# Nanobody substitutions against the Streptomyces K structural protein

The target is the K structural protein from Streptomyces: MSAPSAHPRHGRRFGVDIQPITSTETVTADRAWLMNLHGSGMNTTITLDVTKFTSGTHYVAASGPLMPYHRFKSGLPLGRLTASGLYAPYKADATDGSEVLAGLLATETTFNPTTTKVAAALLVHGQVKTAKLPVALTVPAAEDRTDSIVFTA

The starting nanobody, numbered sequentially rather than by an antibody scheme: EVQLVESGGGLVQAGGSLRLSCAASGFTISKSRTTWYRQAPGKEREWVAAINRKGIINYADSVKGRFTISRDNSKNTVYLQMNSLKPEDTAVYYCNVVTLRHRGGFPDYWGQGTQVTVSS

Structure prediction before any mutation:
Amino acid sequence: MSAPSAHPRHGRRFGVDIQPITSTETVTADRAWLMNLHGSGMNTTITLDVTKFTSGTHYVAASGPLMPYHRFKSGLPLGRLTASGLYAPYKADATDGSEVLAGLLATETTFNPTTTKVAAALLVHGQVKTAKLPVALTVPAAEDRTDSIVFTA
Amino acid sequence: EVQLVESGGGLVQAGGSLRLSCAASGFTISKSRTTWYRQAPGKEREWVAAINRKGIINYADSVKGRFTISRDNSKNTVYLQMNSLKPEDTAVYYCNVVTLRHRGGFPDYWGQGTQVTVSS
Repeated sequence: MSAPSAHPRHGRRFGVDIQPITSTETVTADRAWLMNLHGSGMNTTITLDVTKFTSGTHYVAASGPLMPYHRFKSGLPLGRLTASGLYAPYKADATDGSEVLAGLLATETTFNPTTTKVAAALLVHGQVKTAKLPVALTVPAAEDRTDSIVFTA
Repeated sequence: EVQLVESGGGLVQAGGSLRLSCAASGFTISKSRTTWYRQAPGKEREWVAAINRKGIINYADSVKGRFTISRDNSKNTVYLQMNSLKPEDTAVYYCNVVTLRHRGGFPDYWGQGTQVTVSS
């Protein structure tokens, strides 16, 4: 009983793949927003509330047998919902906790189309090119953030 | 430390009004998100209205147009003005505040609640 359903290891994550490891210092195309892999302190595990995300904007939908999973874009700005403790897209005009920037989705994250909660990694440190993020971000004032990311143009 | 005291509840006839207060000490209310919740007997807690640090306000559909949340920074207090009250609004009302002073996230705090009873 393999547990492919427990956690698909599609080639592993590696963000990359391929073995394990993506060991290059250059940022891949799927993480072009990240300037410094070695300075990134992204190791906070979180749970995403999938119902708060929009296909196309935040994730690429599954399409046929060769692409059977939805895929969240790396670098999505995220906030923590106060009531549930789950994470949702950062929205500056919200009142549910997602108006506070908590960090960025650290890696592309696949999930089954039927899933409503997805485990993910939150990047809270590092240097980031704001213009390369998958959605536009106006970086909030320090009072509206809990991350320690340095954003550059 | 944060202390929250709700007040202003009571018994009122349907169609009447009440003004609830959530008075804060231990932090500055304008730097926090304040949320009103209510819980009727036998029901789950229901989100009612919220005002965040930037003054953005959101209401549940069930109260929109009848309730107004506001903040008075000089009194360090958030209010919930409740007009056109209905028996369905009967509940214990709680304020919840998320402060900015704590690292690692924004801890939240709850008051003890104030009872609102709307008779028909």

Every structure here, and every gain, loss or lack of change in binding, is a computational estimate rather than a measurement.

## The CDR2 loop

In the first trial, A50S+N52S+N58W on the binder is expected to weaken binding greatly. All three original CDR2 residues rest against target T95, with N58 also hydrogen bonding to it and N52 to the backbone of target A94. The variant has no reliable pose. Tryptophan may be too bulky here, but the three effects cannot be separated.

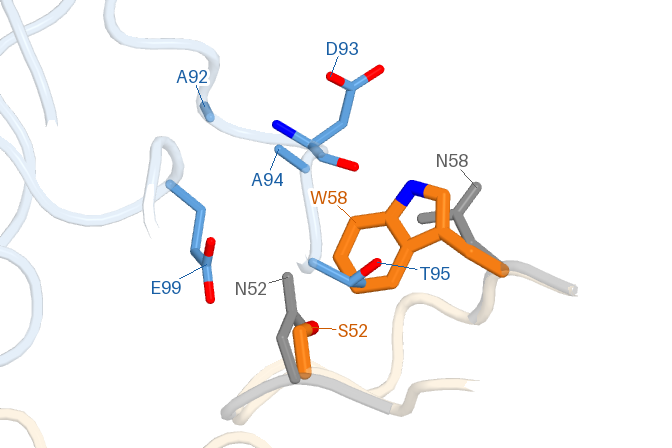
N58W and N52S overlaid on the earlier pose near target A94 and T95, with old side chains gray, new ones orange and target residues blue. These views use one predicted model apiece and draw its polar contacts as dashes; the text follows the consensus of the predictions, so the two can differ.

The I56Y variant has far higher predicted affinity than the starting design. Tyrosine lies against target D93, as isoleucine did, while binder N52 gains a hydrogen bond to the backbone of target A92 and a contact with target E99. The broad ring may help seat CDR2 more snugly. I56Y is carried forward.

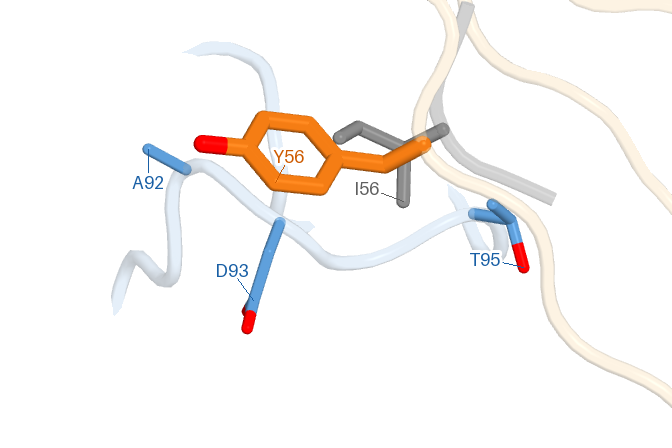
I56Y beside target A92, D93 and T95.

What N52D+R53K+V98A does to predicted binding, relative to the best design so far, is reduce it sharply. Binder N52 was bonding to the target backbone at A92 and A94, R53 formed a salt bridge with target D144, and V98 in CDR3 only grazed target T82. No dependable pose remains. Aspartate loses the amide's hydrogen bond donor and brings negative charge near target E99, though this trial cannot single it out.

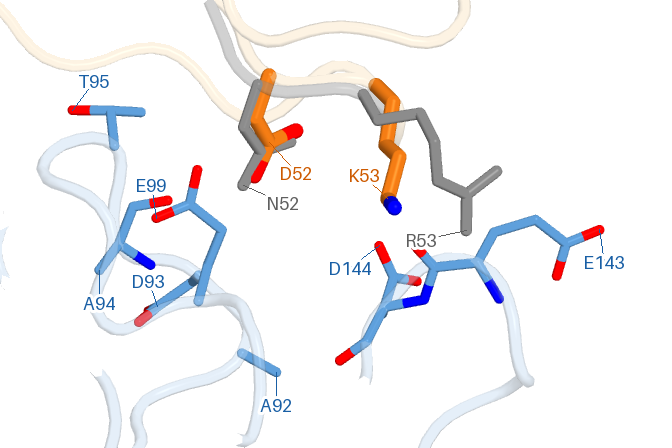
N52D and R53K overlaid on the earlier pose, with target A92, A94, E99, E143 and D144.

With R53K alone, modelled binding weakens severely, so this substitution could suffice to explain the previous loss. Lysine keeps both the contact with target E143 and the salt bridge to D144, although binder N58 loses a hydrogen bond to the backbone of target D93. That hardly accounts for so large a drop. Arginine's reach and flat guanidinium group may matter beyond its charge.

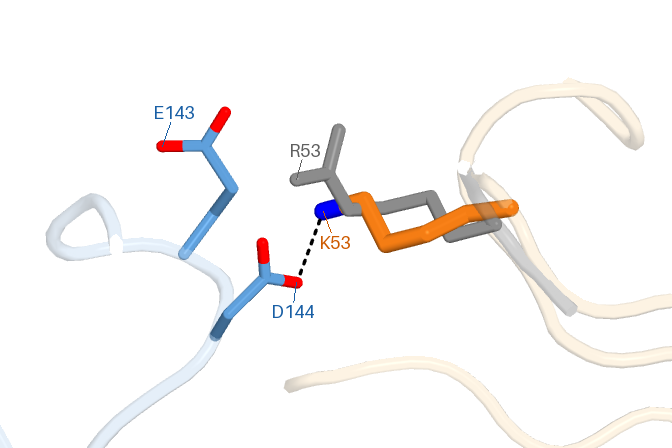
R53K beside target E143 and D144.

## CDR3 and the other loops

Predicted affinity after F106L stands about level with that of the best design so far. The CDR3 phenylalanine sits against target V100 and T146, which the smaller leucine only brushes. This packing apparently contributes little, and F106 stays.

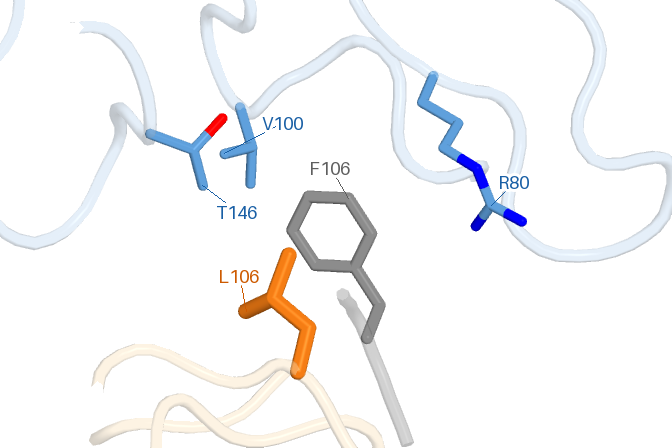
F106L with target R80, V100 and T146.

If we introduce Y56R in CDR2, the prediction is much looser binding. The ring's contact with target D93 gives way to a model with no trustworthy placement. Arginine might seem a natural partner for aspartate, but this spot seems to prefer a firm packing surface to a flexible, charged chain.

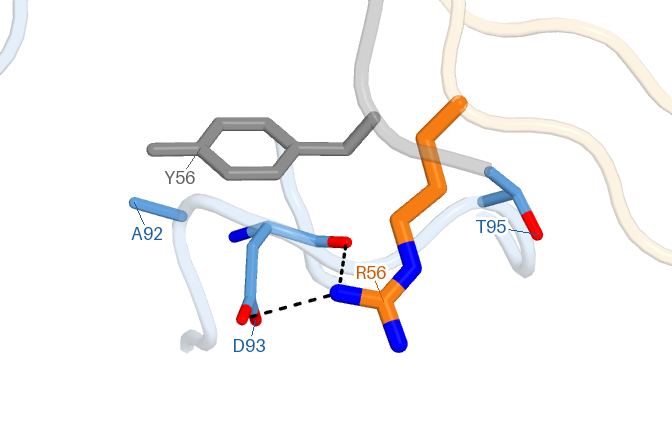
Y56R near target A92, D93 and T95.

S32G is expected to improve binding. Neither serine nor glycine at this CDR1 position touches the target consistently. Elsewhere, binder L100 gains contact with target T146, while binder K54 loses a salt bridge to target D144. The contacts offer no clear explanation, though glycine may let the loop relax beside binder R33. S32G joins I56Y.

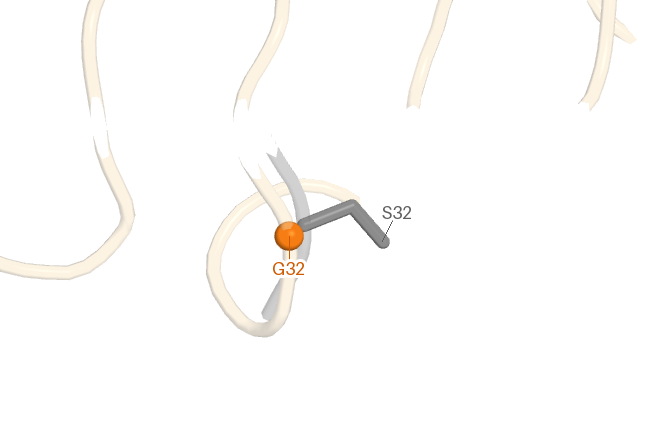
S32G, with no target residue close enough to draw.

For the F106V variant, computed affinity roughly matches that of the best design so far. Valine gives up steady contact with target V100 and T146 altogether, which again suggests that this position bears little load. Phenylalanine is retained.

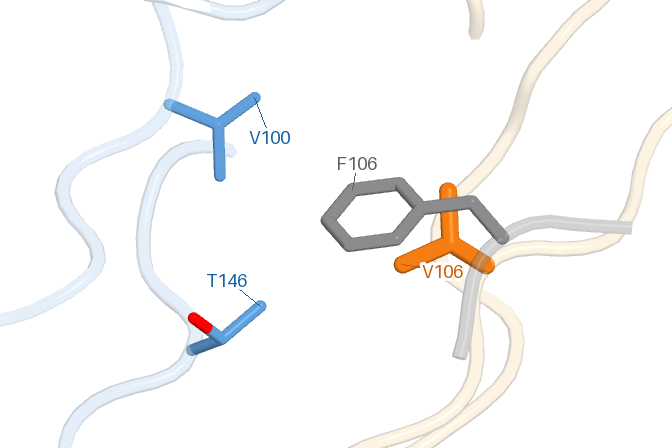
F106V near target V100 and T146.

The effect of R53T+L100Y+R103N is to reduce predicted binding. Binder T53 hydrogen bonds to target D144 but lacks arginine's salt bridge and its contact with E143. Binder Y100 trades leucine's contact with target E143 for target V100 and R145, and adds a backbone hydrogen bond at T146. Binder position 103 loses a faint contact with target S148.

Elsewhere, binder K31 gains a salt bridge to target E143 and binder K54 meets target A92, while binder N58 loses its bond to target D93 and F106 leaves target T146. Removing R53 may outweigh the new contacts, but that is not isolated here.

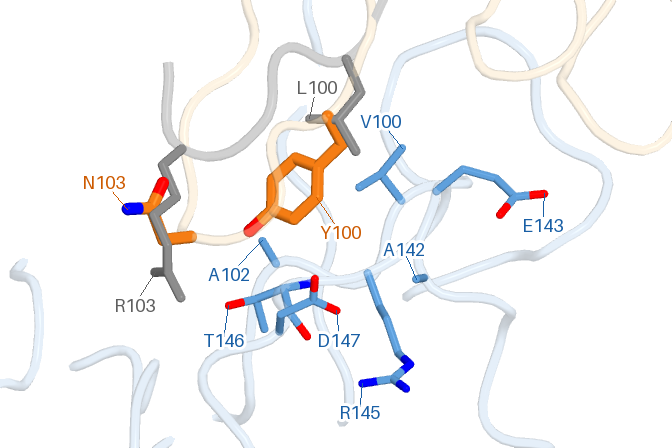
L100Y and R103N with target V100, E143, R145 and T146.

## Around target T95

With R33N, predicted binding falls steeply. This CDR1 arginine hydrogen bonds to target T82 and the backbone of T95, lies against T95 and E99, and forms a salt bridge with E99. Asparagine yields no reliable complex, probably because a short, neutral side chain cannot span those partners or pair with the charge.

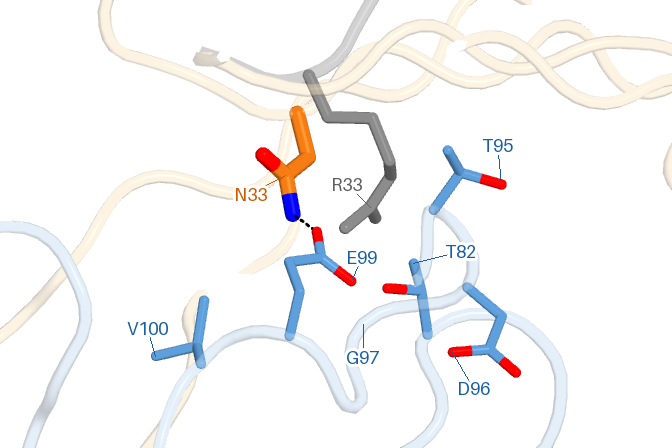
R33N among target T82, T95 and E99.

Modelled affinity after N58M stands far below that of the best design so far. Binder N58 hydrogen bonds to both target T95 and the backbone of D93, and with methionine the pose becomes uncertain. A thioether is a poor replacement for an amide, so the site likely needs compact hydrogen bonding.

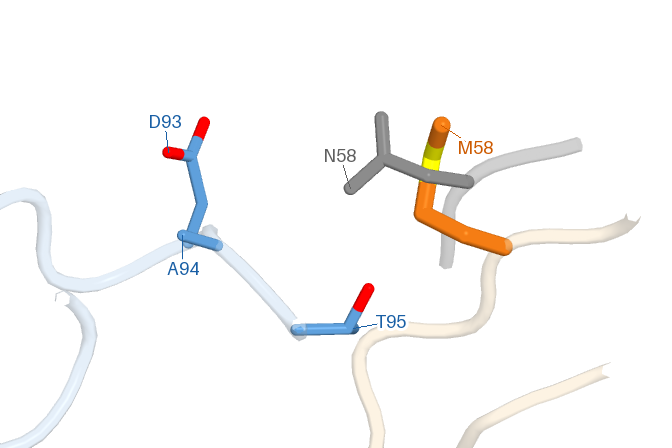
N58M beside target D93, A94 and T95.

Introduce R33K+A50P+N58R, and we can expect much looser binding. These substitutions replace three binder residues touching target T95, and no convincing pose emerges. Lysine offers fewer hydrogen bonds than arginine, proline may distort the strand, and arginine is much longer than asparagine. Any of these could contribute.

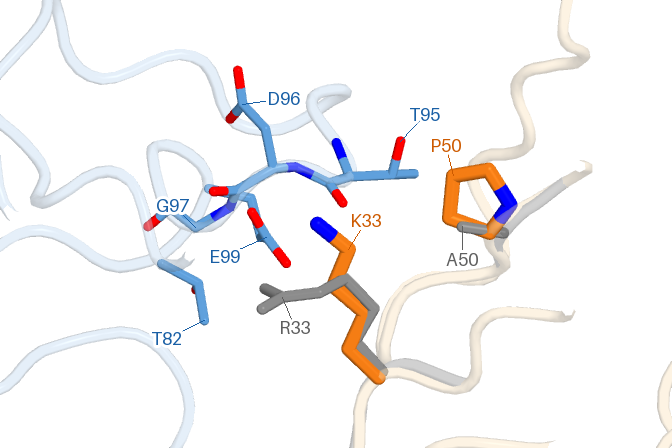
R33K and A50P overlaid on the earlier pose, near target T82, T95 and E99.

## CDR2 and its neighbors

K54R+L100M+R101V is expected to strengthen binding. Binder K54 only skimmed the target. R54 hydrogen bonds to target Y90 and the backbone of E99, lies against A92 and D144, and forms a salt bridge with D144. In CDR3, M100 keeps leucine's contact with target E143 but loses T146, and binder position 101 has no steady contact before or after. R54 is the plausible source of the gain, although it is not tested alone. All three substitutions are carried forward.

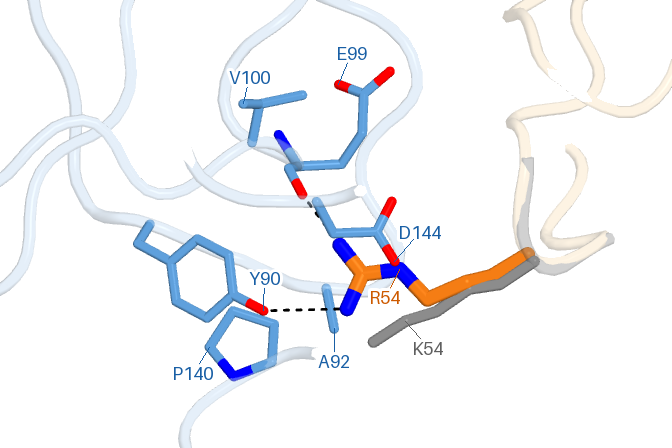
K54R with target Y90, A92, E99 and D144.

The N52V variant has much lower predicted affinity than the best design so far. Valine touches target T95 and E99, but its side chain cannot make asparagine's hydrogen bonds to the backbone of A92 and A94. The pose shifts: binder R33 loses packing against target T95, Y56 leaves target A92, and R54 swaps its bond to target Y90 for one to the A92 backbone. The amide seems to hold CDR2 in register.

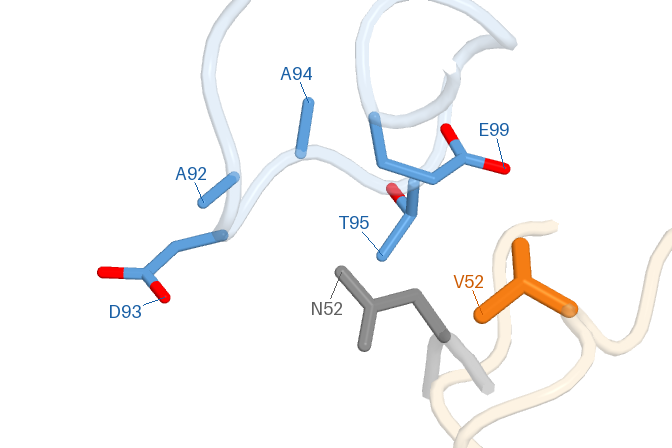
N52V near target A92, A94, T95 and E99.

What R33N does in this updated background is, once again, reduce predicted binding drastically. Arginine's links to target T82, T95 and E99 are removed, and the binder cannot be placed reliably. The newly added substitutions do not appear to compensate.

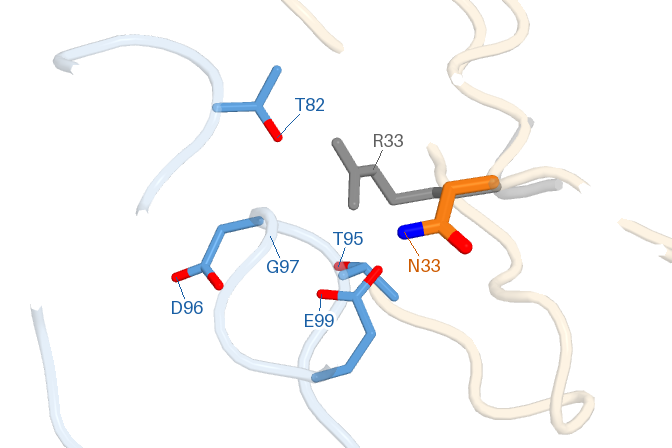
R33N overlaid on the earlier pose, with target T82, T95 and E99.

With R53M, computed binding weakens. Methionine only brushes target E143 and D144 and cannot form the salt bridge, while binder R54 gains a bond to the backbone of target A92. Lysine kept the charge and also lost ground, so the preference seems to be for arginine's combination of charge and shape.

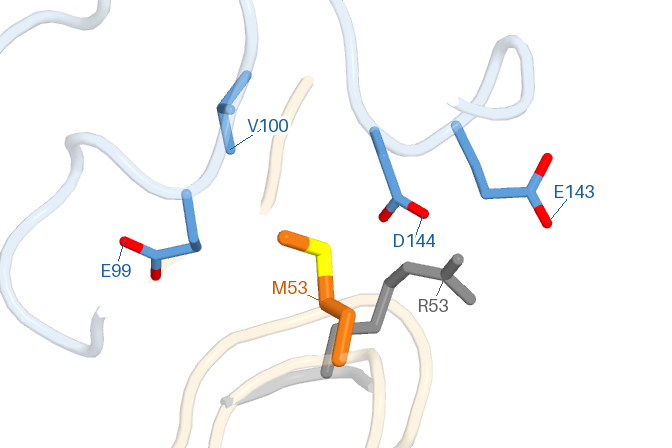
R53M near target E99, V100, E143 and D144.

## What this target wants

The best design overall carries S32G+K54R+I56Y+L100M+R101V. It has a confidently modelled interface and is predicted to bind far better than the starting nanobody.

Its sequence is: EVQLVESGGGLVQAGGSLRLSCAASGFTISKGRTTWYRQAPGKEREWVAAINRRGYINYADSVKGRFTISRDNSKNTVYLQMNSLKPEDTAVYYCNVVTMVHRGGFPDYWGQGTQVTVSS

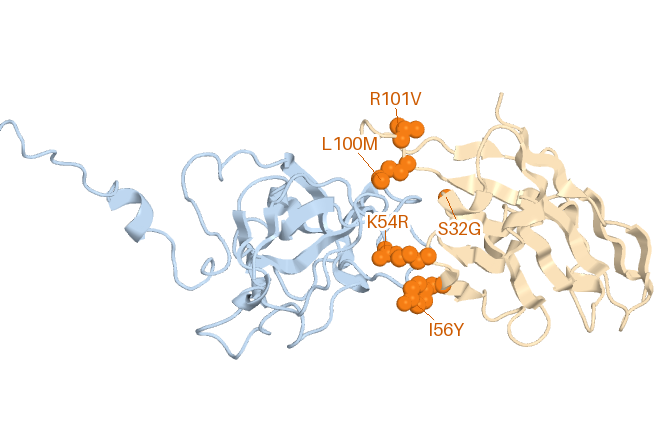
The final complex, with the target pale blue, the binder pale orange and side chains that differ from the start as orange spheres.

The predictions favor a polar grip on the target's loops, supplied mainly by CDR1 and CDR2. Keep binder R33 reaching target T82, T95 and E99, and binder R53 against target E143 and D144. Keep the small amides of binder N52 and N58, which bond to the target's A92–T95 stretch. Beside them, tyrosine is the preferred residue tested at binder position 56.

Glycine at binder position 32 also helps in the models. Binder R54 looks useful, though its support is shared with M100 and V101, and A50 is only ever changed in combination. Binder position 106 tolerates smaller hydrophobic residues.

The predictions argue against hydrophobic replacements for the two asparagines, shortening and neutralizing R33, or putting arginine at binder position 56. Despite the target's acidic surface here, positive charge alone is not enough, and even lysine is a poor stand-in for binder R53.